Interviewer: The target is ribosomal silencing factor RsfS, from the Terrabacteria group: MHLSGEEIALLAARAAEEKKAIDVLILDVREQTVLTDYFVVASAETPPHVRAIVEAIDERVAANGGHARRREGRQEARWVLLDYDSVMVHVMDEEVRDYYDLERLWKDAPRIGLSRMEERVRIGP

The starting nanobody, numbered sequentially along its chain, is: QVQLVESGGGLVQVGGSLRLSCVVSGSIGSSYRMGWYRQAPGKRREMVADIIFESFILYAGSVKGRFTISRDNAKKTSYLQMNNVKPEDTGVYYCRLLSDSAYWGQGTQVTVSS

In silico complex, binder last:
């Protein structure tokens, strides 16, 4: 079973929004790094909130046949990485997000809104 | 107890290369992050490169494509390979180790000359 990076990114972003994640963002990093095709970034207020978002994302992607090949940072739950190969999901508390400022570090990567990502999934890349 | 010793700094020509090393000595757990930060005169210390997870490494935008961070867990060493250096890379480079606490080396000077 193979989900596209676009499908995974959308599923993750929607699940994060349903769990009231703060500042959900999809970055198209295909031109900026070889690590992955998309970042999905989301913030939470507390470690339990981070965990709830991570669990929702993991469940939503799994329900659609996807599986993270690597999960890092779950014990502290201040910055959790879910690695789906074509998508890397970053869920972090607001303090960590502000400190590392991923949006500024990746300022040249296109930011893709959820409506536009839905269009990519329907039509294709 | 935990000490970080940087080496490899010095004078380098614009466009040249330099490799910094940071060796950790003392007793440290198995779960820690290593990074490199720098401080130019009159400026705040800034992140240069930081290994957040095995699969995720951060670089400052000003060094992407020119600098590479790596680590050798067996030797408790991190490396910063600096290629195509520019005058704005001049500064004191600090190794950072983050575990339950943040540890810093004393710094190594890098000076880029024309």
């Amino acid at each position: 079973m193979h989900l596209s990076g676009e499908e995974i990114a959308l599923l993750a972003a929607r699940a994060a929004e349903e769990k009231k994640a703060i500042d959900v963002l999809i970055l198209d990093v295909r031109e900026q790094t070889v690590l992955t095709d998309y970042f999905v970034v989301a913030s939470a207020e507390t470690p339990p909130h981070v965990r709830a978002i991570v669990e929702a994302i993991d469940e939503r992607v799994a329900a659609n046949g996807g599986h993270a090949r690597r999960r890092e940072g779950r014990q502290e739950a201040r910055w959790v990485l879910l690695d789906y190969d074509s998508v890397m999901v970053h869920v972090m508390d607001e303090e960590v997000r502000d400190y590392y400022d991923l949006e500024r570090l990746w300022k040249d990567a296109p930011r893709i809104g959820l409506s536009r990502m839905e269009e990519r999934v329907r039509i294709g890349p | 107890q935990v000490q970080l010793v940087e080496s490899g700094g010095g004078l380098v020509q614009v466009g040249g290369s330099l490799r910094l090393s940071c060796v950790v000595s003392g007793s440290i757990g198995s779960s820690y992050r290593m990074g490199w930060y720098r401080q130019a005169p009159g400026k705040r210390r800034e992140m240069v490169a930081d290994i957040i997870f095995e699969s995720f490494i951060l670089y400052a935008g000003s060094v992407k494509g020119r600098f590479t961070i790596s680590r050798d867990n067996a030797k408790k060493t991190s490396y910063l390979q600096m290629n195509n250096v520019k005058p704005e890379d001049t500064g004191v480079y600090y190794c950072r180790l983050l575990s339950d606490s943040a540890y810093w080396g004393q710094g190594t000077q890098v000076t880029v000359s024309s």

Designer: All structures and binding outcomes here are computed, with no experimental backing.

Interviewer: In the binder, Glu54 of CDR2 forms a salt bridge with target Arg70, while Leu98 of CDR3 has no consistent partner. Would you keep E54S/L98Y or drop it?

Designer: Drop it; predicted binding suffers, and no reliable pose emerges. Serine cannot supply the salt bridge, which may matter in this starting design.

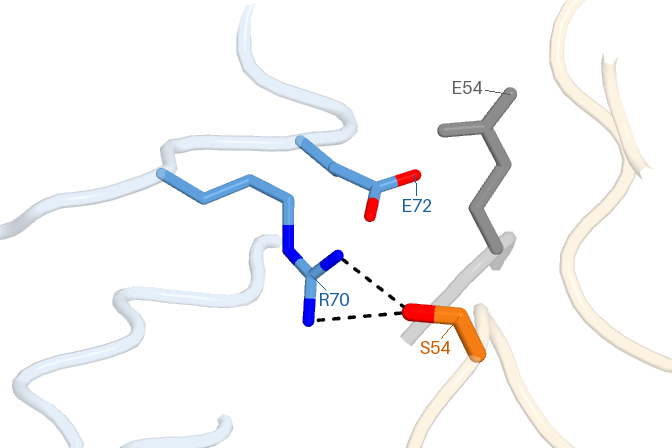
E54S near target Arg70 and Glu72, with old side chains gray, new ones orange and target residues blue. These views use one predicted model apiece and draw its polar contacts as dashes; the description keeps to bonds found in a majority of the models.

Interviewer: Binder Phe56 rests against target Phe39, Trp79 and His90, and binder Tyr59 grazes target Leu105. Is F56N/Y59D better, worse or equivalent?

Designer: A worse predicted binder, with uncertain placement. A small polar asparagine probably covers that aromatic patch poorly, though the added aspartate could contribute.

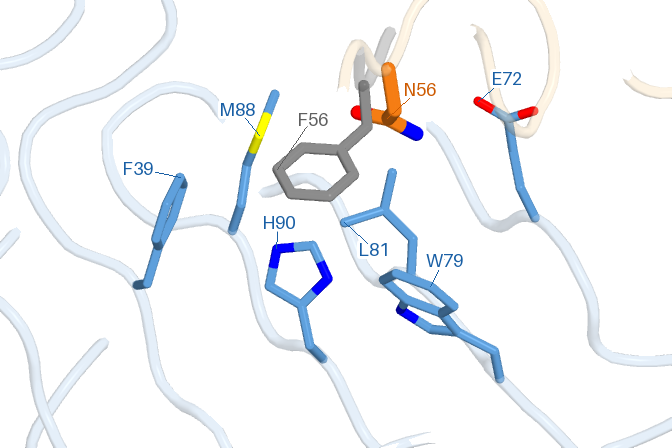
F56N overlaid on the baseline pose, near target Phe39, Trp79 and His90.

Interviewer: F53H/E54S/L98Y repeats the first pair and also replaces binder Phe53, which contacts target Glu72, Trp79 and Leu81. Does complementarity improve?

Designer: No, modelled binding worsens, without a dependable pose. The pair already fares poorly alone, so this says little about histidine.

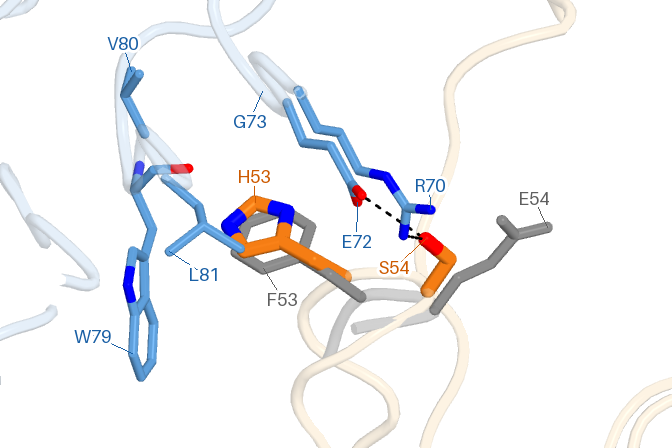
F53H and E54S near target Arg70, Glu72, Trp79 and Leu81.

Interviewer: Binder Ser55 touches target Arg70 and hydrogen-bonds to Glu72, and binder Leu58 lies against target Tyr100, Leu102 and Leu105. Does S55A/F56S/L58M hold on as well as the baseline?

Designer: No, it is predicted to hold less well, and its position is unresolved. Losing both a hydrogen-bonding hydroxyl and the binder's Phe56 ring plausibly outweighs anything methionine offers.

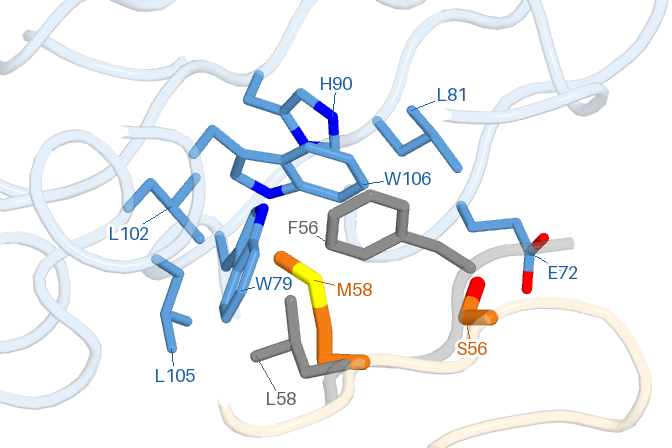
L58M and F56S overlaid on the baseline pose, near target Trp79, His90 and Leu105.

Interviewer: F53H/S55E/Y59N changes the binder's contacts with target Trp79, Glu72 and, marginally, Leu105. Is binding worse or better?

Designer: Worse in the prediction, with no trustworthy pose. Glutamate at binder position 55 might be repelled by target Glu72, but the three mutations cannot be separated.

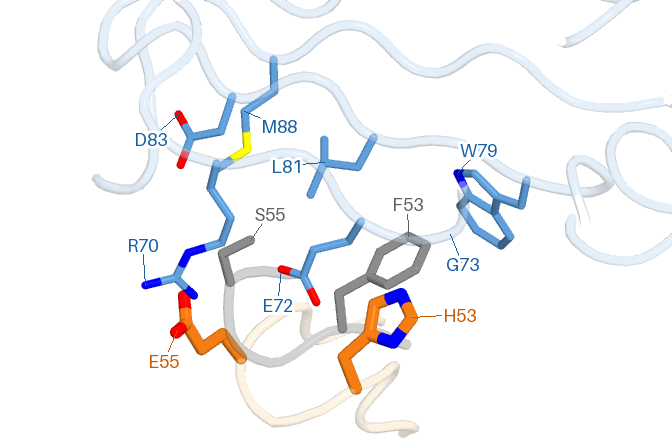
F53H and S55E overlaid on the baseline pose, near target Arg70, Glu72 and Trp79.

Interviewer: F53L/E54D swaps a binder ring beside target Trp79 and shortens the acid paired with target Arg70. Keep or drop?

Designer: Drop it; computed binding falls and the docking is uncertain. Leucine lacks a flat aromatic face, and aspartate may not reach the arginine.

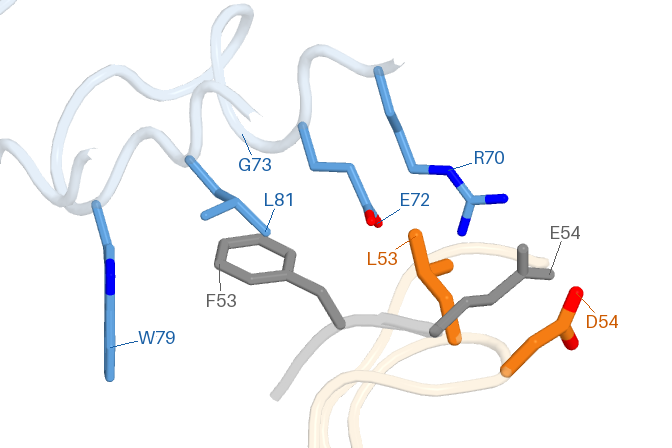
F53L and E54D overlaid on the baseline pose, near target Arg70 and Trp79.

Interviewer: How do you rate S55T/F56L/L58I, at the binder positions meeting target Glu72, Phe39 and Tyr100, respectively?

Designer: As a worse predicted binder, lacking a settled pose. Each mutation roughly preserves polarity, so side-chain shape may matter along this stretch of CDR2.

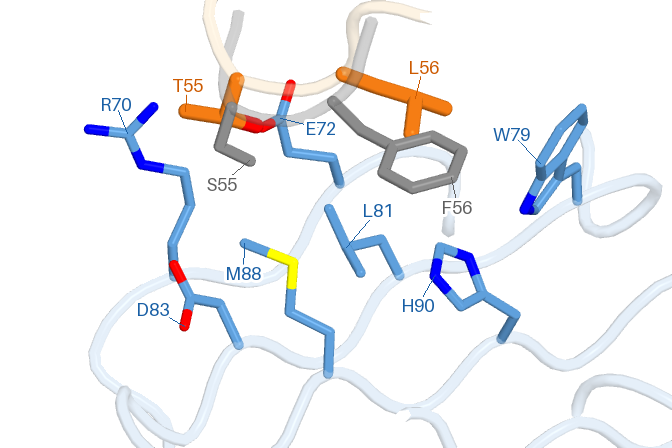
F56L and S55T overlaid on the baseline pose, near target Glu72, Trp79 and His90.

Interviewer: Binder Asp50 only brushes target Tyr100. Does D50H/F56I/Y59A, which also alters the contacts with target Phe39 and Leu105, improve the fit?

Designer: No, expected binding worsens, and no convincing pose appears. Isoleucine is hydrophobic but may not replace a ring among aromatic neighbours; the other mutations could also hurt.

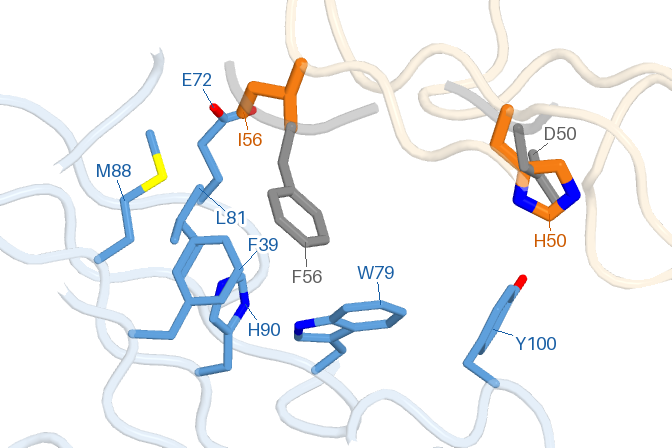
F56I and D50H overlaid on the baseline pose, near target Phe39, Trp79 and Tyr100.

Interviewer: D50Y/F53L enlarges the binder residue skimming target Tyr100 and removes the ring beside target Leu81. Does it hold on as well?

Designer: No, less well in the model, with doubtful placement. Tyrosine might crowd the interface, or leucine might fit poorly; no reliable contacts distinguish these possibilities.

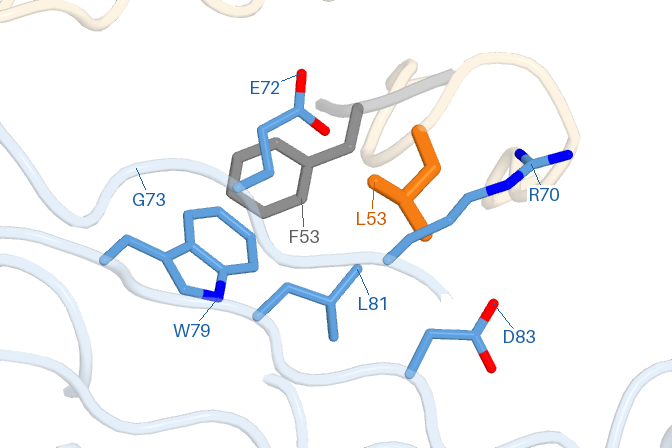
F53L near target Glu72, Trp79 and Leu81.

Interviewer: F53L/S55T/F56Q replaces both binder rings touching target Trp79, plus the serine bonded to target Glu72. Worse or better?

Designer: Predicted to be worse, again without a clear pose. Removing both rings probably leaves the target's tryptophan poorly covered.

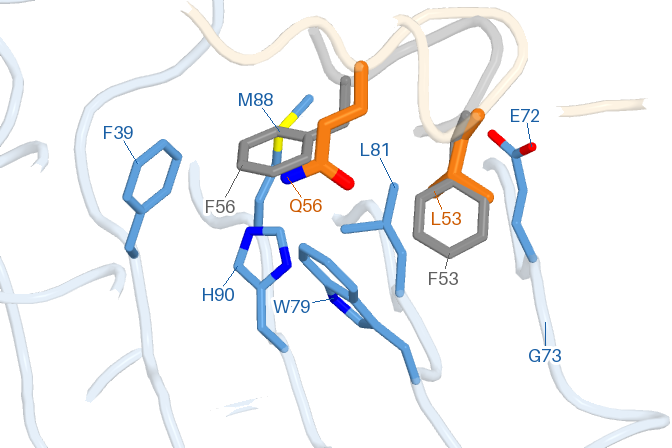
F56Q and F53L overlaid on the baseline pose, near target Phe39, Trp79 and Leu81.

Interviewer: Binder Arg33, in CDR1, makes no lasting contact, while binder Phe53 meets target Glu72, Trp79 and Leu81. Would you keep R33F/F53H?

Designer: Keep it; predicted binding improves, making this the baseline. Binder Phe33 settles against target Trp79. Binder His53 preserves the old contacts and adds a hydrogen bond to that tryptophan's backbone. Elsewhere, binder Ser31, Asp50 and Phe56 gain packing with target Glu76, Tyr100 and Trp106, respectively.

Histidine offers a ring that can also hydrogen-bond, which seems to suit this spot. It appears in two weaker variants too, so its benefit may depend on the accompanying mutations.

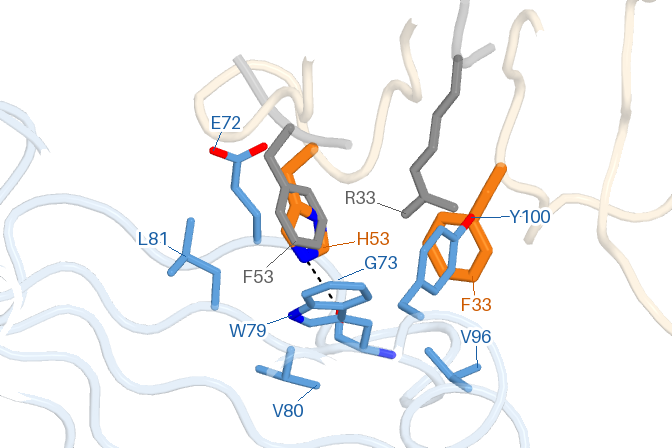
F53H and R33F near target Glu72, Trp79, Leu81 and Tyr100.

Interviewer: Binder His53 now bonds to target Trp79, and binder Ser55 bonds to target Glu72 through both backbone and side chain. Is H53F/S55F better, worse or equivalent?

Designer: Worse by prediction, with no secure pose. Phenylalanine side chains can make neither hydrogen bond, and a ring may be too bulky at binder position 55.

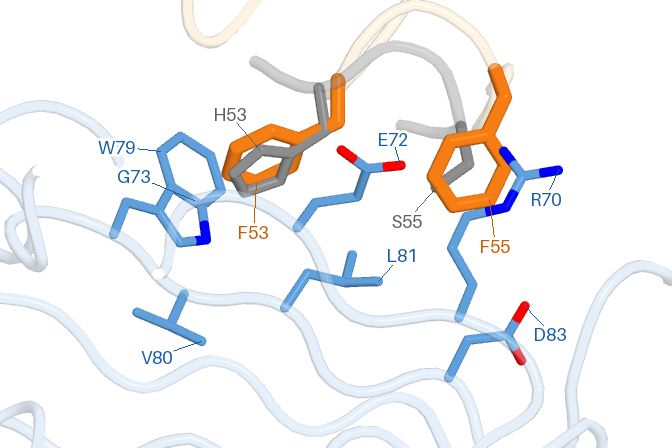
H53F and S55F near target Arg70, Glu72 and Trp79.

Interviewer: In this baseline, binder Glu54 makes a backbone hydrogen bond to target Glu72, with their negative charges close together. Binder Leu98 touches target Tyr99 and Tyr100, and binder Ala102 has no regular partner. Does E54S/L98Y/A102V improve complementarity?

Designer: Yes, predicted binding improves greatly, and this becomes the baseline. Binder Ser54 keeps the backbone bond and adds another hydrogen bond to target Glu72. Binder Tyr98 spans the target's helical Val96, Tyr99 and Tyr100, while binder Val102 meets target Tyr99. Binder Phe56 gains target Met88, although it and Leu58 lose target Trp106.

Relieved repulsion and broader packing probably both help. E54S/L98Y fares poorly in the starting design, where binder Glu54 has a salt bridge to lose, so context or the added valine may explain the difference.

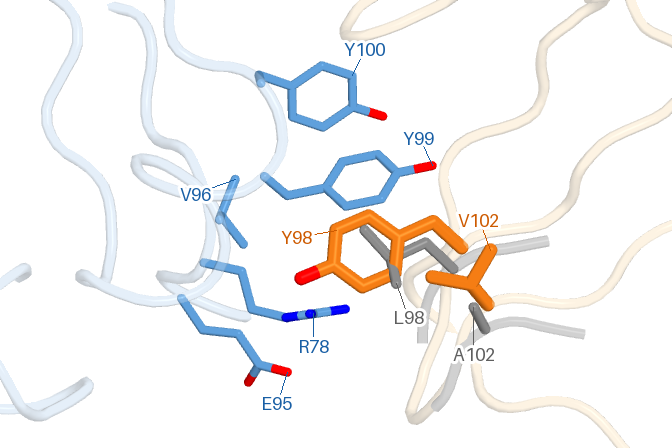
L98Y and A102V near target Val96, Tyr99 and Tyr100.

Interviewer: Binder Asp50 now hydrogen-bonds to target Tyr100, and binder Phe56 nestles among target Leu35, Phe39, Trp79, Met88 and His90. Binder Ser99 makes a backbone bond to target Arg78. Does D50N/F56I/S99G hold on as well?

Designer: No, it is modelled to hold far less well, with no credible pose. Isoleucine may underfill the pocket, asparagine may accept the hydrogen bond less strongly, and glycine could loosen CDR3.

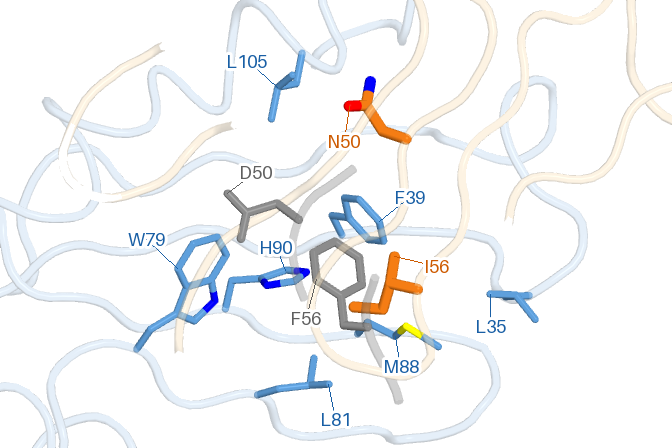
F56I and D50N near target Leu35, Phe39, Trp79 and Met88.

Interviewer: Y98R/S99V changes the binder's tyrosine on the target helix and its serine bonded to target Arg78. Worse or better?

Designer: Far worse, as predicted. Binder Arg98 forms a salt bridge with target Glu95, but approaches the like-charged Arg78 and gives up the helix packing. Binder Val99 has no stable contact, and binder His53 and Ser55 lose packing with target Trp79 and Arg70. Some contacts appear elsewhere, including binder Met47 with target Leu105. The salt bridge apparently cannot repay the losses.

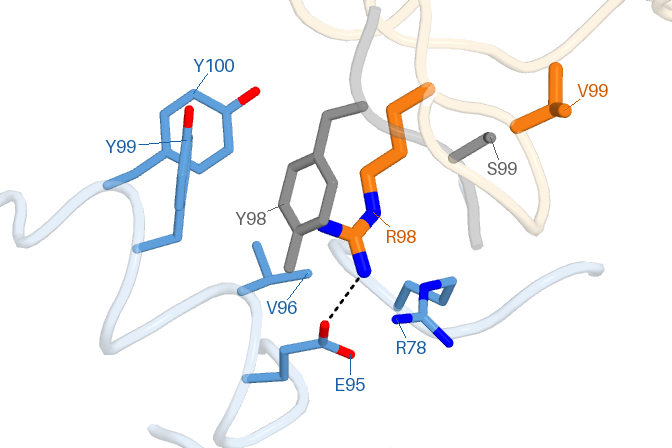
Y98R and S99V near target Arg78, Glu95 and Tyr99.

Interviewer: Binder Phe33 touches target Trp79 and Tyr100, while binder Ser55 meets target Arg70 and Glu72. Keep F33I/S55G or drop it?

Designer: Drop it; expected binding suffers badly, and the pose becomes unreliable. Isoleucine may not span both target rings, and glycine has no hydroxyl to offer target Glu72.

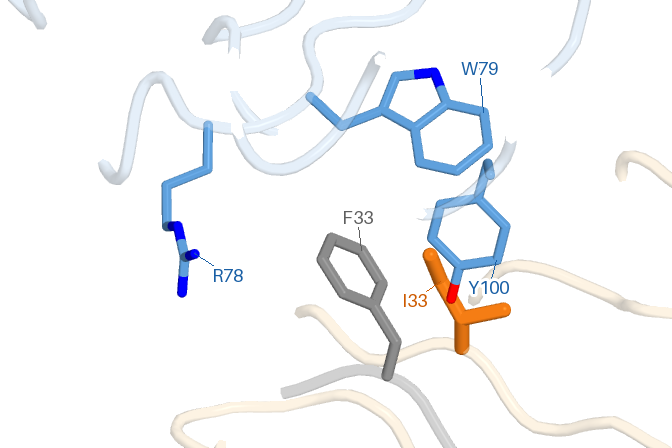
F33I near target Arg78, Trp79 and Tyr100.

Interviewer: Binder Ile52, like Phe33, lies against target Trp79 and Tyr100. How does F33Y/I52L compare?

Designer: It is a far worse predicted binder. Binder Leu52 keeps both contacts, but Tyr33 keeps only target Trp79. Binder Asp50 and Leu58 also lose target Tyr100, including the aspartate's hydrogen bond. Binder Arg96 gains packing on that tyrosine and Leu58 reaches target Trp106, apparently without compensating. The extra hydroxyl or altered branching may disturb a tight fit.

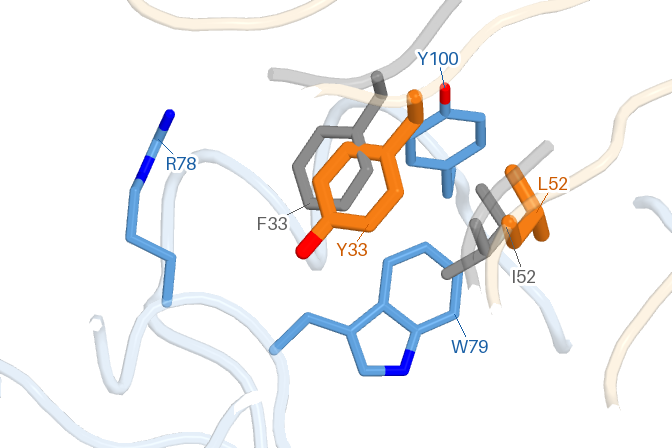
F33Y and I52L near target Arg78, Trp79 and Tyr100.

Interviewer: Which design comes out best overall?

Designer: The one carrying R33F/F53H/E54S/L98Y/A102V. It is predicted to bind far better than the start, with moderate confidence in its interface.

Its sequence is: QVQLVESGGGLVQVGGSLRLSCVVSGSIGSSYFMGWYRQAPGKRREMVADIIHSSFILYAGSVKGRFTISRDNAKKTSYLQMNNVKPEDTGVYYCRLYSDSVYWGQGTQVTVSS

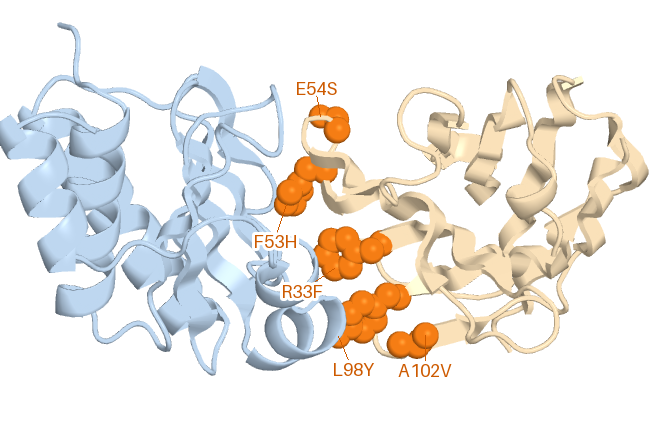
The final complex, with the target pale blue, the binder pale orange and side chains differing from the start as orange spheres.

Interviewer: What does this target want from a binder?

Designer: The predictions favor close packing around target Trp79 and Tyr100, supplied by binder Phe33 and Ile52, with binder Asp50 hydrogen-bonding to the tyrosine. They favor phenylalanine at binder position 56 for the pocket around target Phe39, and a hydrogen-bonding ring, histidine, at 53.

Target Glu72 appears to suit small hydroxyl side chains, the serines at binder positions 54 and 55. The target helix bearing Tyr99 suits binder Tyr98 and Val102, with binder Arg96 adding hydrogen bonds and Ser99 tethering the nearby target Arg78.

The predictions discourage removing those rings, placing like charges beside target Glu72 or Arg78, and assuming that similar side chains are interchangeable. Because every variant combines mutations, these preferences are inferences about residues working together.